# A helical minibinder against an actinomycete flavin reductase

The target was a flavin reductase from Actinomycetes.

Target sequence: MSSTADSFKAAFRHHPSGVAVITLDSTTGPVALTASSVFSVSAEPPMLVFSVAKMASASQPLHESSDIVVHLISVDQIDLAKLCAQRGADRFAGDVWTWSRYETGEPFFDAPAVRLRCRVTERVEAGASTLIVGEVLDIYISDDADAQAPLVYHDREWHRLDDGSVL

Starting binder: GDNFDEFERLQRKAIAAFAAKDGPAVREALQEMFSFLIKRRDRFSDGEYRARLKQAAQYLSEYDALLGFFQ

Here is the predicted structure of the unmutated complex.
Amino acid sequence: MSSTADSFKAAFRHHPSGVAVITLDSTTGPVALTASSVFSVSAEPPMLVFSVAKMASASQPLHESSDIVVHLISVDQIDLAKLCAQRGADRFAGDVWTWSRYETGEPFFDAPAVRLRCRVTERVEAGASTLIVGEVLDIYISDDADAQAPLVYHDREWHRLDDGSVL
Amino acid sequence: GDNFDEFERLQRKAIAAFAAKDGPAVREALQEMFSFLIKRRDRFSDGEYRARLKQAAQYLSEYDALLGFFQ
């Protein structure tokens, strides 16, 4: 009988999460991954945390580079989030999702309305994953950020929040 | 010291939230644990800090696995 673990997984599928895309440079070029649990953990200094599976292709570059970008994803970039979660995808082809580099070298996608340039301050191994702690060094918020509907991941599905969702 | 006592309280809060299957409470407890450690970095030796951060990271790994996101 596995009902406790199965019930626990079922219960948490009812809990929604936001969606983020993390980018960084590596010795073989730019790298991206999609994450659902980015925590804002301090405002002064501005600090965040997220977790990466050790089997993820971005895991090794995250051990080598401390300069990363965290993008907060709206519905308009759902296909970017899906692309950065696909195994083996060419995430930096640049034809649909244009990208650039900061002067410090880290790649970023142009389309997300909110992005955070971060310095990794800690990497902590935790079983099958690695915790990343970052200090936010630069914040970009586009003029139309408020007009972009948030993307939510819930019950293994992608959802939007809009005016009709307001309680 | 007092830092260890408060971290253990937050840890127990996380465990209780997991047992109650209360996703928002788990997320809140995780946020409190990370915020507590990171804001008080200077009050821990390097070894104490990293050990506690590893414990909190293990809870985050379990939380992410329960969400089913890219699992």

Every structure and every verdict on binding here came from computation, and none was measured.

## Helix 2 and the end of helix 3

The predicted outcome of F34->I/L66->I for engagement of the target was a loss against the starting design, which remained the baseline. In helix 2 of the binder, F34 had rested on the target's V41, V49 and L131, while L66 in helix 3 lay against the target's F8, K9 and F12. The candidate could not be placed reliably. Isoleucine branches close to the backbone and may have fitted either site poorly, but the two swaps were not separated.

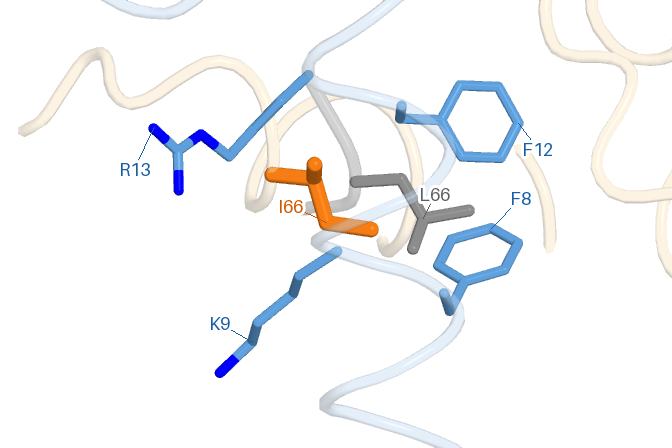
L66->I is shown near target F8, K9, F12 and R13, with the old side chain gray, the new one orange and the target's residues blue. Only one of the repeated predictions is pictured each time, with dashes for its possible hydrogen bonds; the text follows the consensus of the predictions, so the two can differ.

For L60->N/Y63->N/L66->V, predicted binding was weaker than the baseline's, and the candidate was dropped. The binder's L60 had touched target F39, F50 and S51, and its Y63 had met F12 and F39 while hydrogen-bonding to H15. No dependable pose emerged. Small polar asparagines and a shorter valine probably left these aromatic surfaces poorly covered.

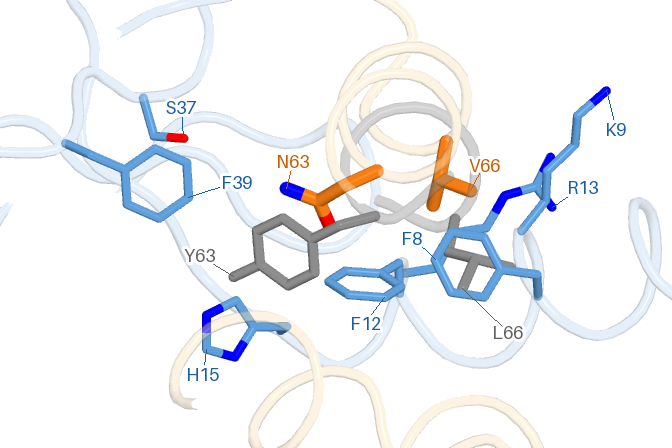
L66->V and Y63->N are shown with target F8, F12, H15 and F39.

With L67->I, the modelled association with the target seemed to hold. Near the end of helix 3, the binder's leucine had leaned on target H15, and the isoleucine leaned on F12 instead. One contact apparently stood in for the other, and the baseline kept its leucine.

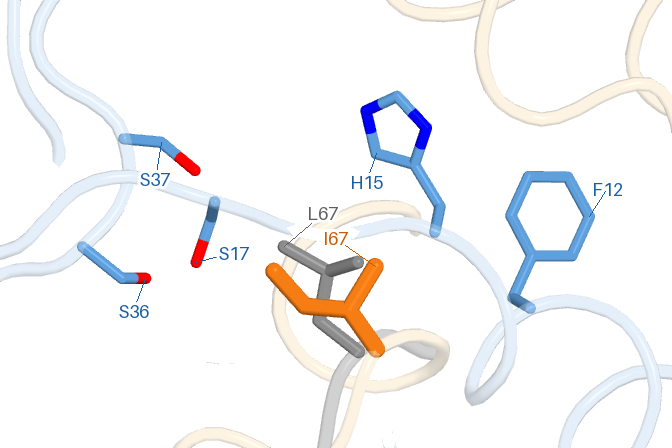
L67->I is shown with target F12, H15, S17, S36 and S37.

## The face against the target's strands

The short version for A57->T was likely worse binding, and the swap was not kept. The binder's A57, midway along helix 3, had sat against target L131, and the threonine candidate had no trustworthy pose. A branched side chain bearing a hydroxyl may have been too bulky or too polar for this close, nonpolar contact.

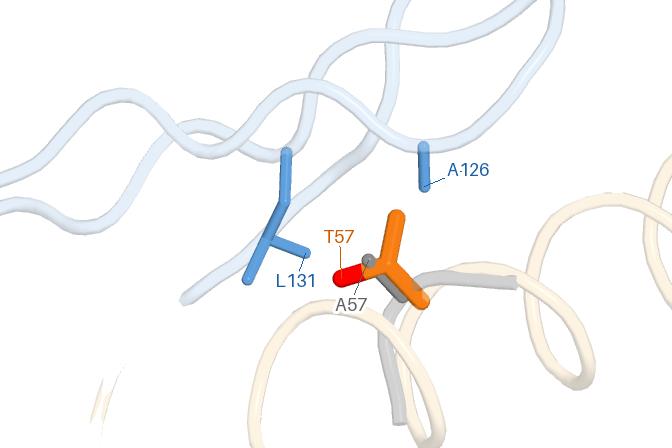
A57->T is shown beside target A126 and L131.

The predicted grip of F4->D/F34->L/L53->M was much tighter than before, and this candidate became the baseline. Binder position 4, in helix 1, had no lasting contact with the target in either form. L34 kept only V49 from the phenylalanine's target partners, and M53 kept V124 while giving up the leucine's contacts with E122 and L131.

Nearby, the binder's Y49 gained a hydrogen bond to target E122, A57 reached V124, and S35 settled against V41. The binder's R50 lost its salt bridge to E122 and its bond to the R123 backbone, and K54 left V124. The smaller leucine and flexible methionine may have let the helices seat differently, although no single swap could be credited.

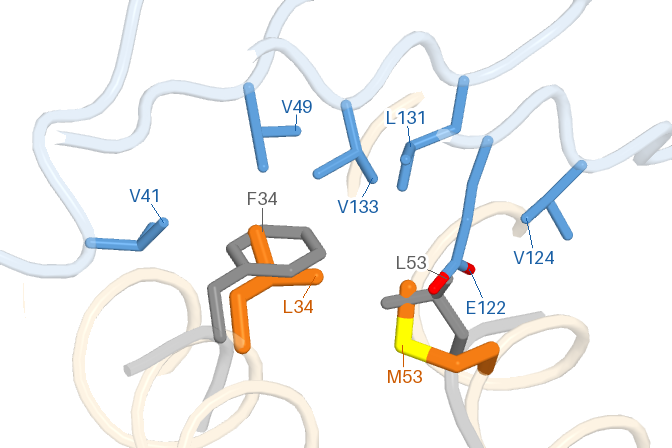
L53->M and F34->L are shown with target V41, V49, E122, V124 and L131.

With A20->L/R27->M/F69->L introduced, predicted affinity fell sharply, and the baseline stood. The binder's A20 had made no persistent contact. Its R27, in helix 2, had hydrogen-bonded to the backbone of target V38 and lain against F39, while F69 in the tail had touched S36 and Y153. The candidate's placement was uncertain. Methionine cannot donate arginine's hydrogen bond and leucine lacks an aromatic ring, so either change might have contributed.

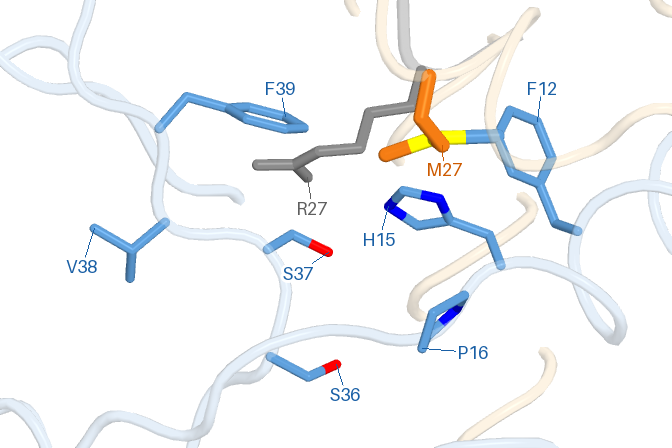
R27->M is shown near target S36, S37, V38 and F39.

The computed outcome of A57->G was a large loss, so alanine stayed. The binder's methyl group had nestled against target V124 and L131, whereas glycine only grazed A126 and L131. Glycine both removes that group and tends to destabilize a helix. Together with the threonine result, this suggested a site suited to a small, nonpolar, helix-favoring residue.

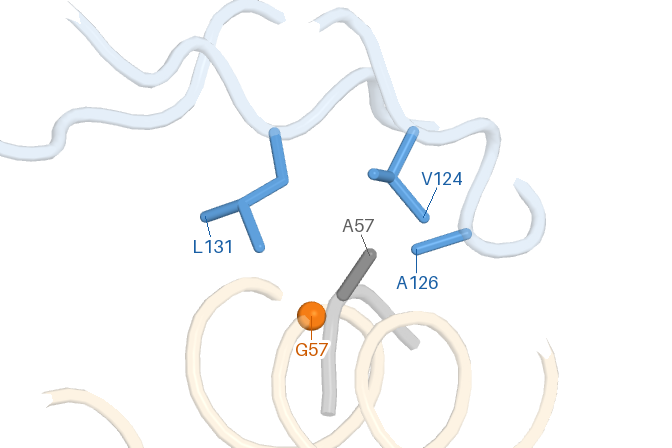
A57->G is shown with target V124, A126 and L131.

Modelled binding for K21->A/I38->L/F69->L was below that of the baseline, which was retained. In a binder loop, A21 contacted target F8 and F12, where lysine had only brushed F8, and the unchanged L34 picked up V41. However, L38 in helix 2 kept target V41 and V133 but lost M47, and L69 kept Y153 but lost S36. Those losses may have outweighed the gains. F69->L had now appeared in two weaker candidates, though never alone.

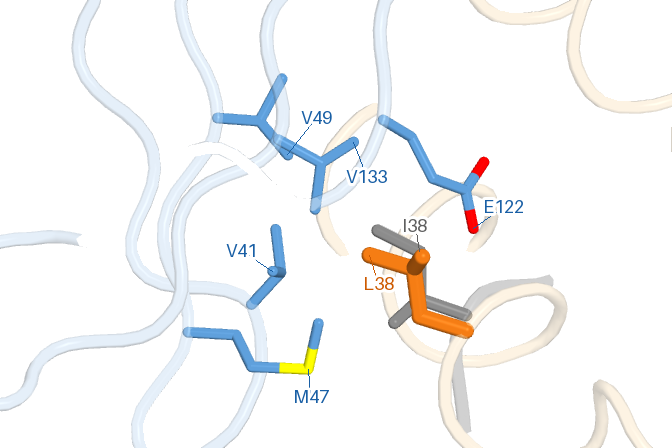
I38->L is shown with target V41, M47, V49 and V133.

With L67->I, tried now on the newer baseline, the predicted association seemed to deteriorate, and the swap was set aside. The binder's leucine had skimmed target F12, S17, S36, S37 and Y153. Isoleucine made firmer contact with F12, but the binder's Y63 came away from target F39. That indirect cost may explain why a previously neutral swap was unfavorable here.

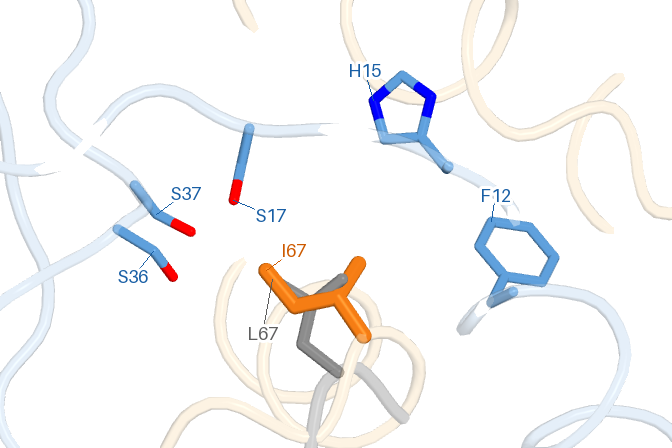
L67->I is shown among target F12, H15, S17, S36 and S37.

For L34->D/L60->I, the short version was likely much worse binding, and the baseline was unchanged. The binder's L34 had touched target V49, and its L60 had spanned F39, S51 and L131. No reliable pose was found. Burying a carboxylate against valine would be costly, making aspartate the more obvious suspect, but isoleucine's different branching could also have mattered.

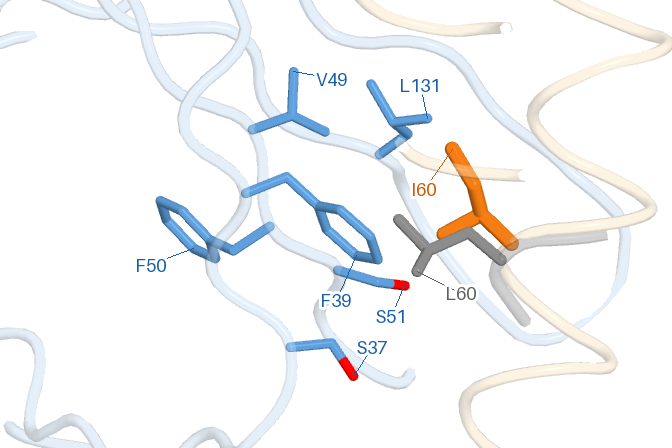
L60->I is shown near target F39, S51 and L131, with the variant laid onto the earlier design's pose.

## The flanks of the hydrophobic face

The S61->E candidate's computed grip was far tighter than before, and it became the baseline. In helix 3, the binder's serine had hydrogen-bonded to target S129. Glutamate kept a bond to that residue, lay along G127, A128 and S129, and added hydrogen bonds to the backbone of A128 and S129. Its longer reach presumably let the carboxylate accept bonds from backbone NH groups at this target loop. The binder's Q58 lost its contact with target A126, apparently a small price.

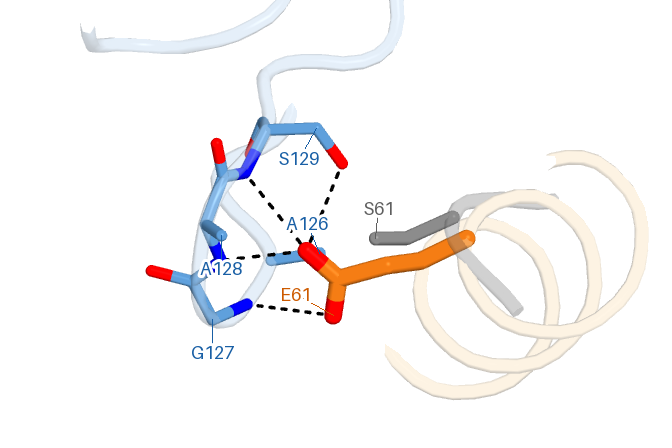
S61->E is shown with target A126, G127, A128 and S129.

With L34->Y/S35->F/A56->Y introduced, expected affinity dropped steeply, and none of these swaps was kept. The binder's L34 had met target V49, S35 had touched V41 and bonded to its backbone, and A56 had only just reached L131. The candidate could not be positioned with confidence. Three aromatic rings replacing smaller side chains may have crowded the helices away from the strands.

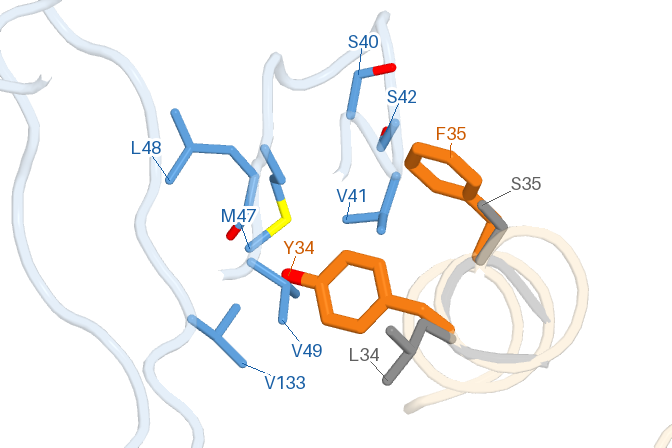
L34->Y and S35->F are shown near target S40, V41, S42 and V49, with the variant laid onto the earlier design's pose.

The predicted outcome of K39->Q/L67->I was an improvement, and both swaps entered the baseline. In helix 2, the binder's Q39 kept the lysine's contact with target S42 and added a hydrogen bond to the V41 backbone, a bond that binder S35 lost. I67 retained the leucine's backbone-to-backbone bond with target R156, added one with D155, and rested on Y153. The binder's R27 also gained a bond to target S37, while Y63 left F39.

Since L67->I alone had been neutral or unfavorable earlier, the gain may have come from glutamine or from the changed surroundings of position 67. Neither swap was tested alone on this baseline.

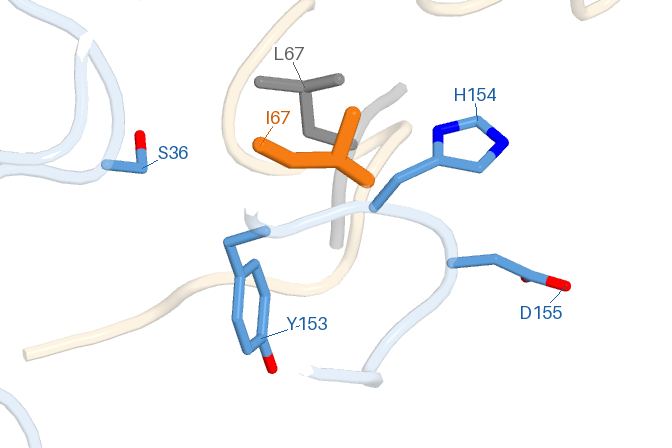
L67->I is shown with target S36, Y153, H154 and D155.

## The rim of the interface

For S35->A, predicted binding was on a par with the baseline, which kept its serine. Both binder side chains touched target V41. The serine had already lost its backbone bond there, so its hydroxyl was probably dispensable. New hydrogen bonds from binder R27 to the target's S17 backbone and from binder Q31 to target S40 brought no clear benefit.

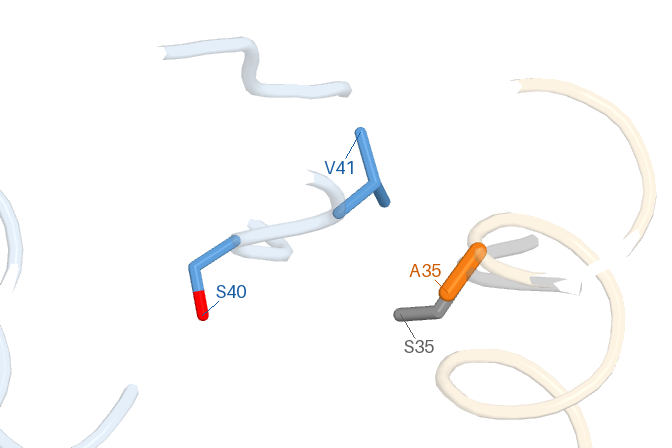
S35->A is shown beside target S40 and V41.

With P24->F/S35->A/A57->G, the modelled association seemed to deteriorate badly, and the candidate was discarded. Binder position 24 merely exchanged a glancing contact with target H154 for one with H15, and A35 still touched V41. G57 again lost alanine's close fit against target V124 and L131. The binder's L60 also left L131, E61 left G127, and D64 bonded to S37 as R27 let go of it. Glycine was the likeliest cause, given its earlier effect alone and the neutrality of S35->A, although F24 could not be excluded.

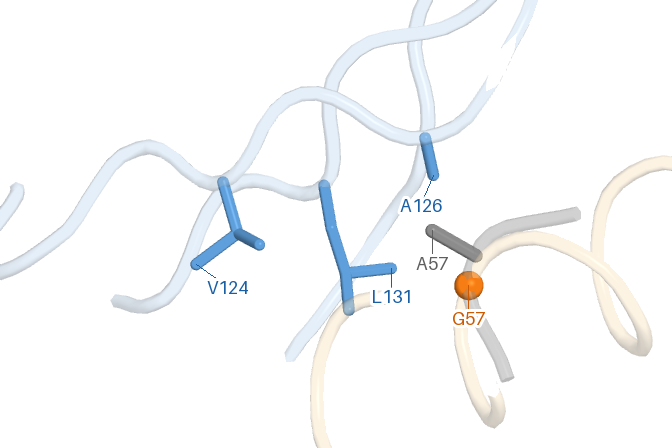
A57->G is shown near target V124, A126 and L131.

The short version for F18->L/G23->S/Q58->L was likely no change, and the baseline stayed. Binder position 18 had no sustained contact before or after. S23 formed a hydrogen bond to target H154, and L58 settled on A126, where the old residues had made only faint contact. Meanwhile, the binder's A57 lost target V124, and E61 no longer lay against S129, though its hydrogen bonds remained. Gains at the rim may have been offset by these losses.

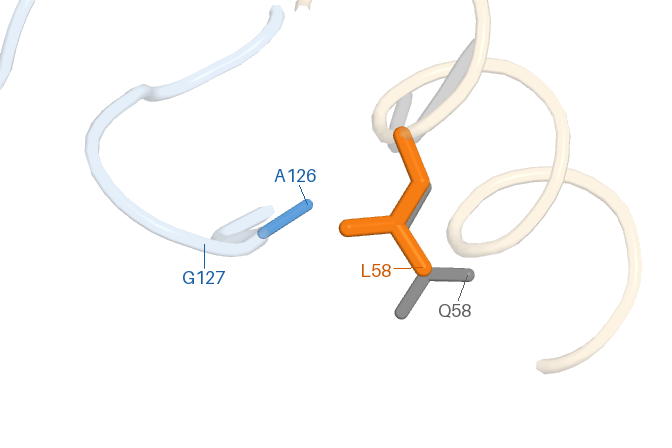
Q58->L is shown with target A126 and G127.

## The assembled interface

The best design carried F4->D/F34->L/K39->Q/L53->M/S61->E/L67->I. It had a confidently modelled interface and was predicted to bind far better than the starting binder.

Final binder: GDNDDEFERLQRKAIAAFAAKDGPAVREALQEMLSFLIQRRDRFSDGEYRARMKQAAQYLEEYDALIGFFQ

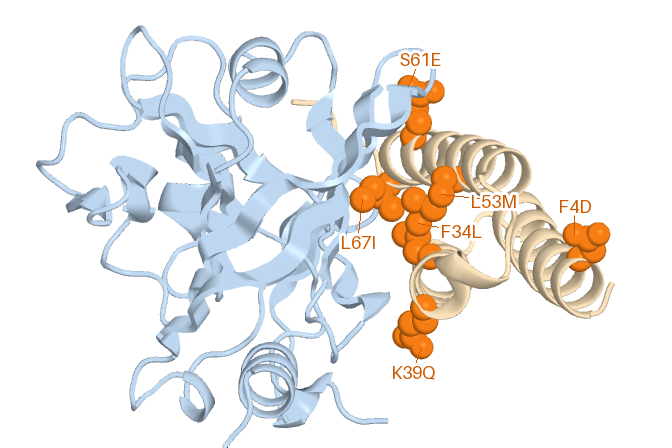
The whole final complex is shown with the target pale blue, the binder pale orange and the side chains that differ from the start as orange spheres.

The predictions favored a closely fitted nonpolar face against the target's strands. Binder L30, L34, I38 and L60 covered target F39, V41, M47, V49, L131 and V133, while M53 and A57 met V124. Position 57 did best as alanine, with both glycine and threonine disfavored. Medium-sized hydrophobic residues suited positions 34, 38 and 60. Candidates that put charge at 34, asparagine at 60, or several aromatic rings on this face fared poorly, although those swaps always came in groups.

Around that face, the predictions favored polar side chains able to reach the target's backbone. The clearest case was binder E61 at target A128 and S129, with R27, Q31 and Q39 bonding to V38, S40 and V41, respectively. Binder Y49 bonded to target E122, and F69 and I67 rested on Y153, though the value of isoleucine depended on context. Serine and alanine served equally at binder position 35, and extra rim contacts brought no predicted gain when contacts at A57 and E61 slipped.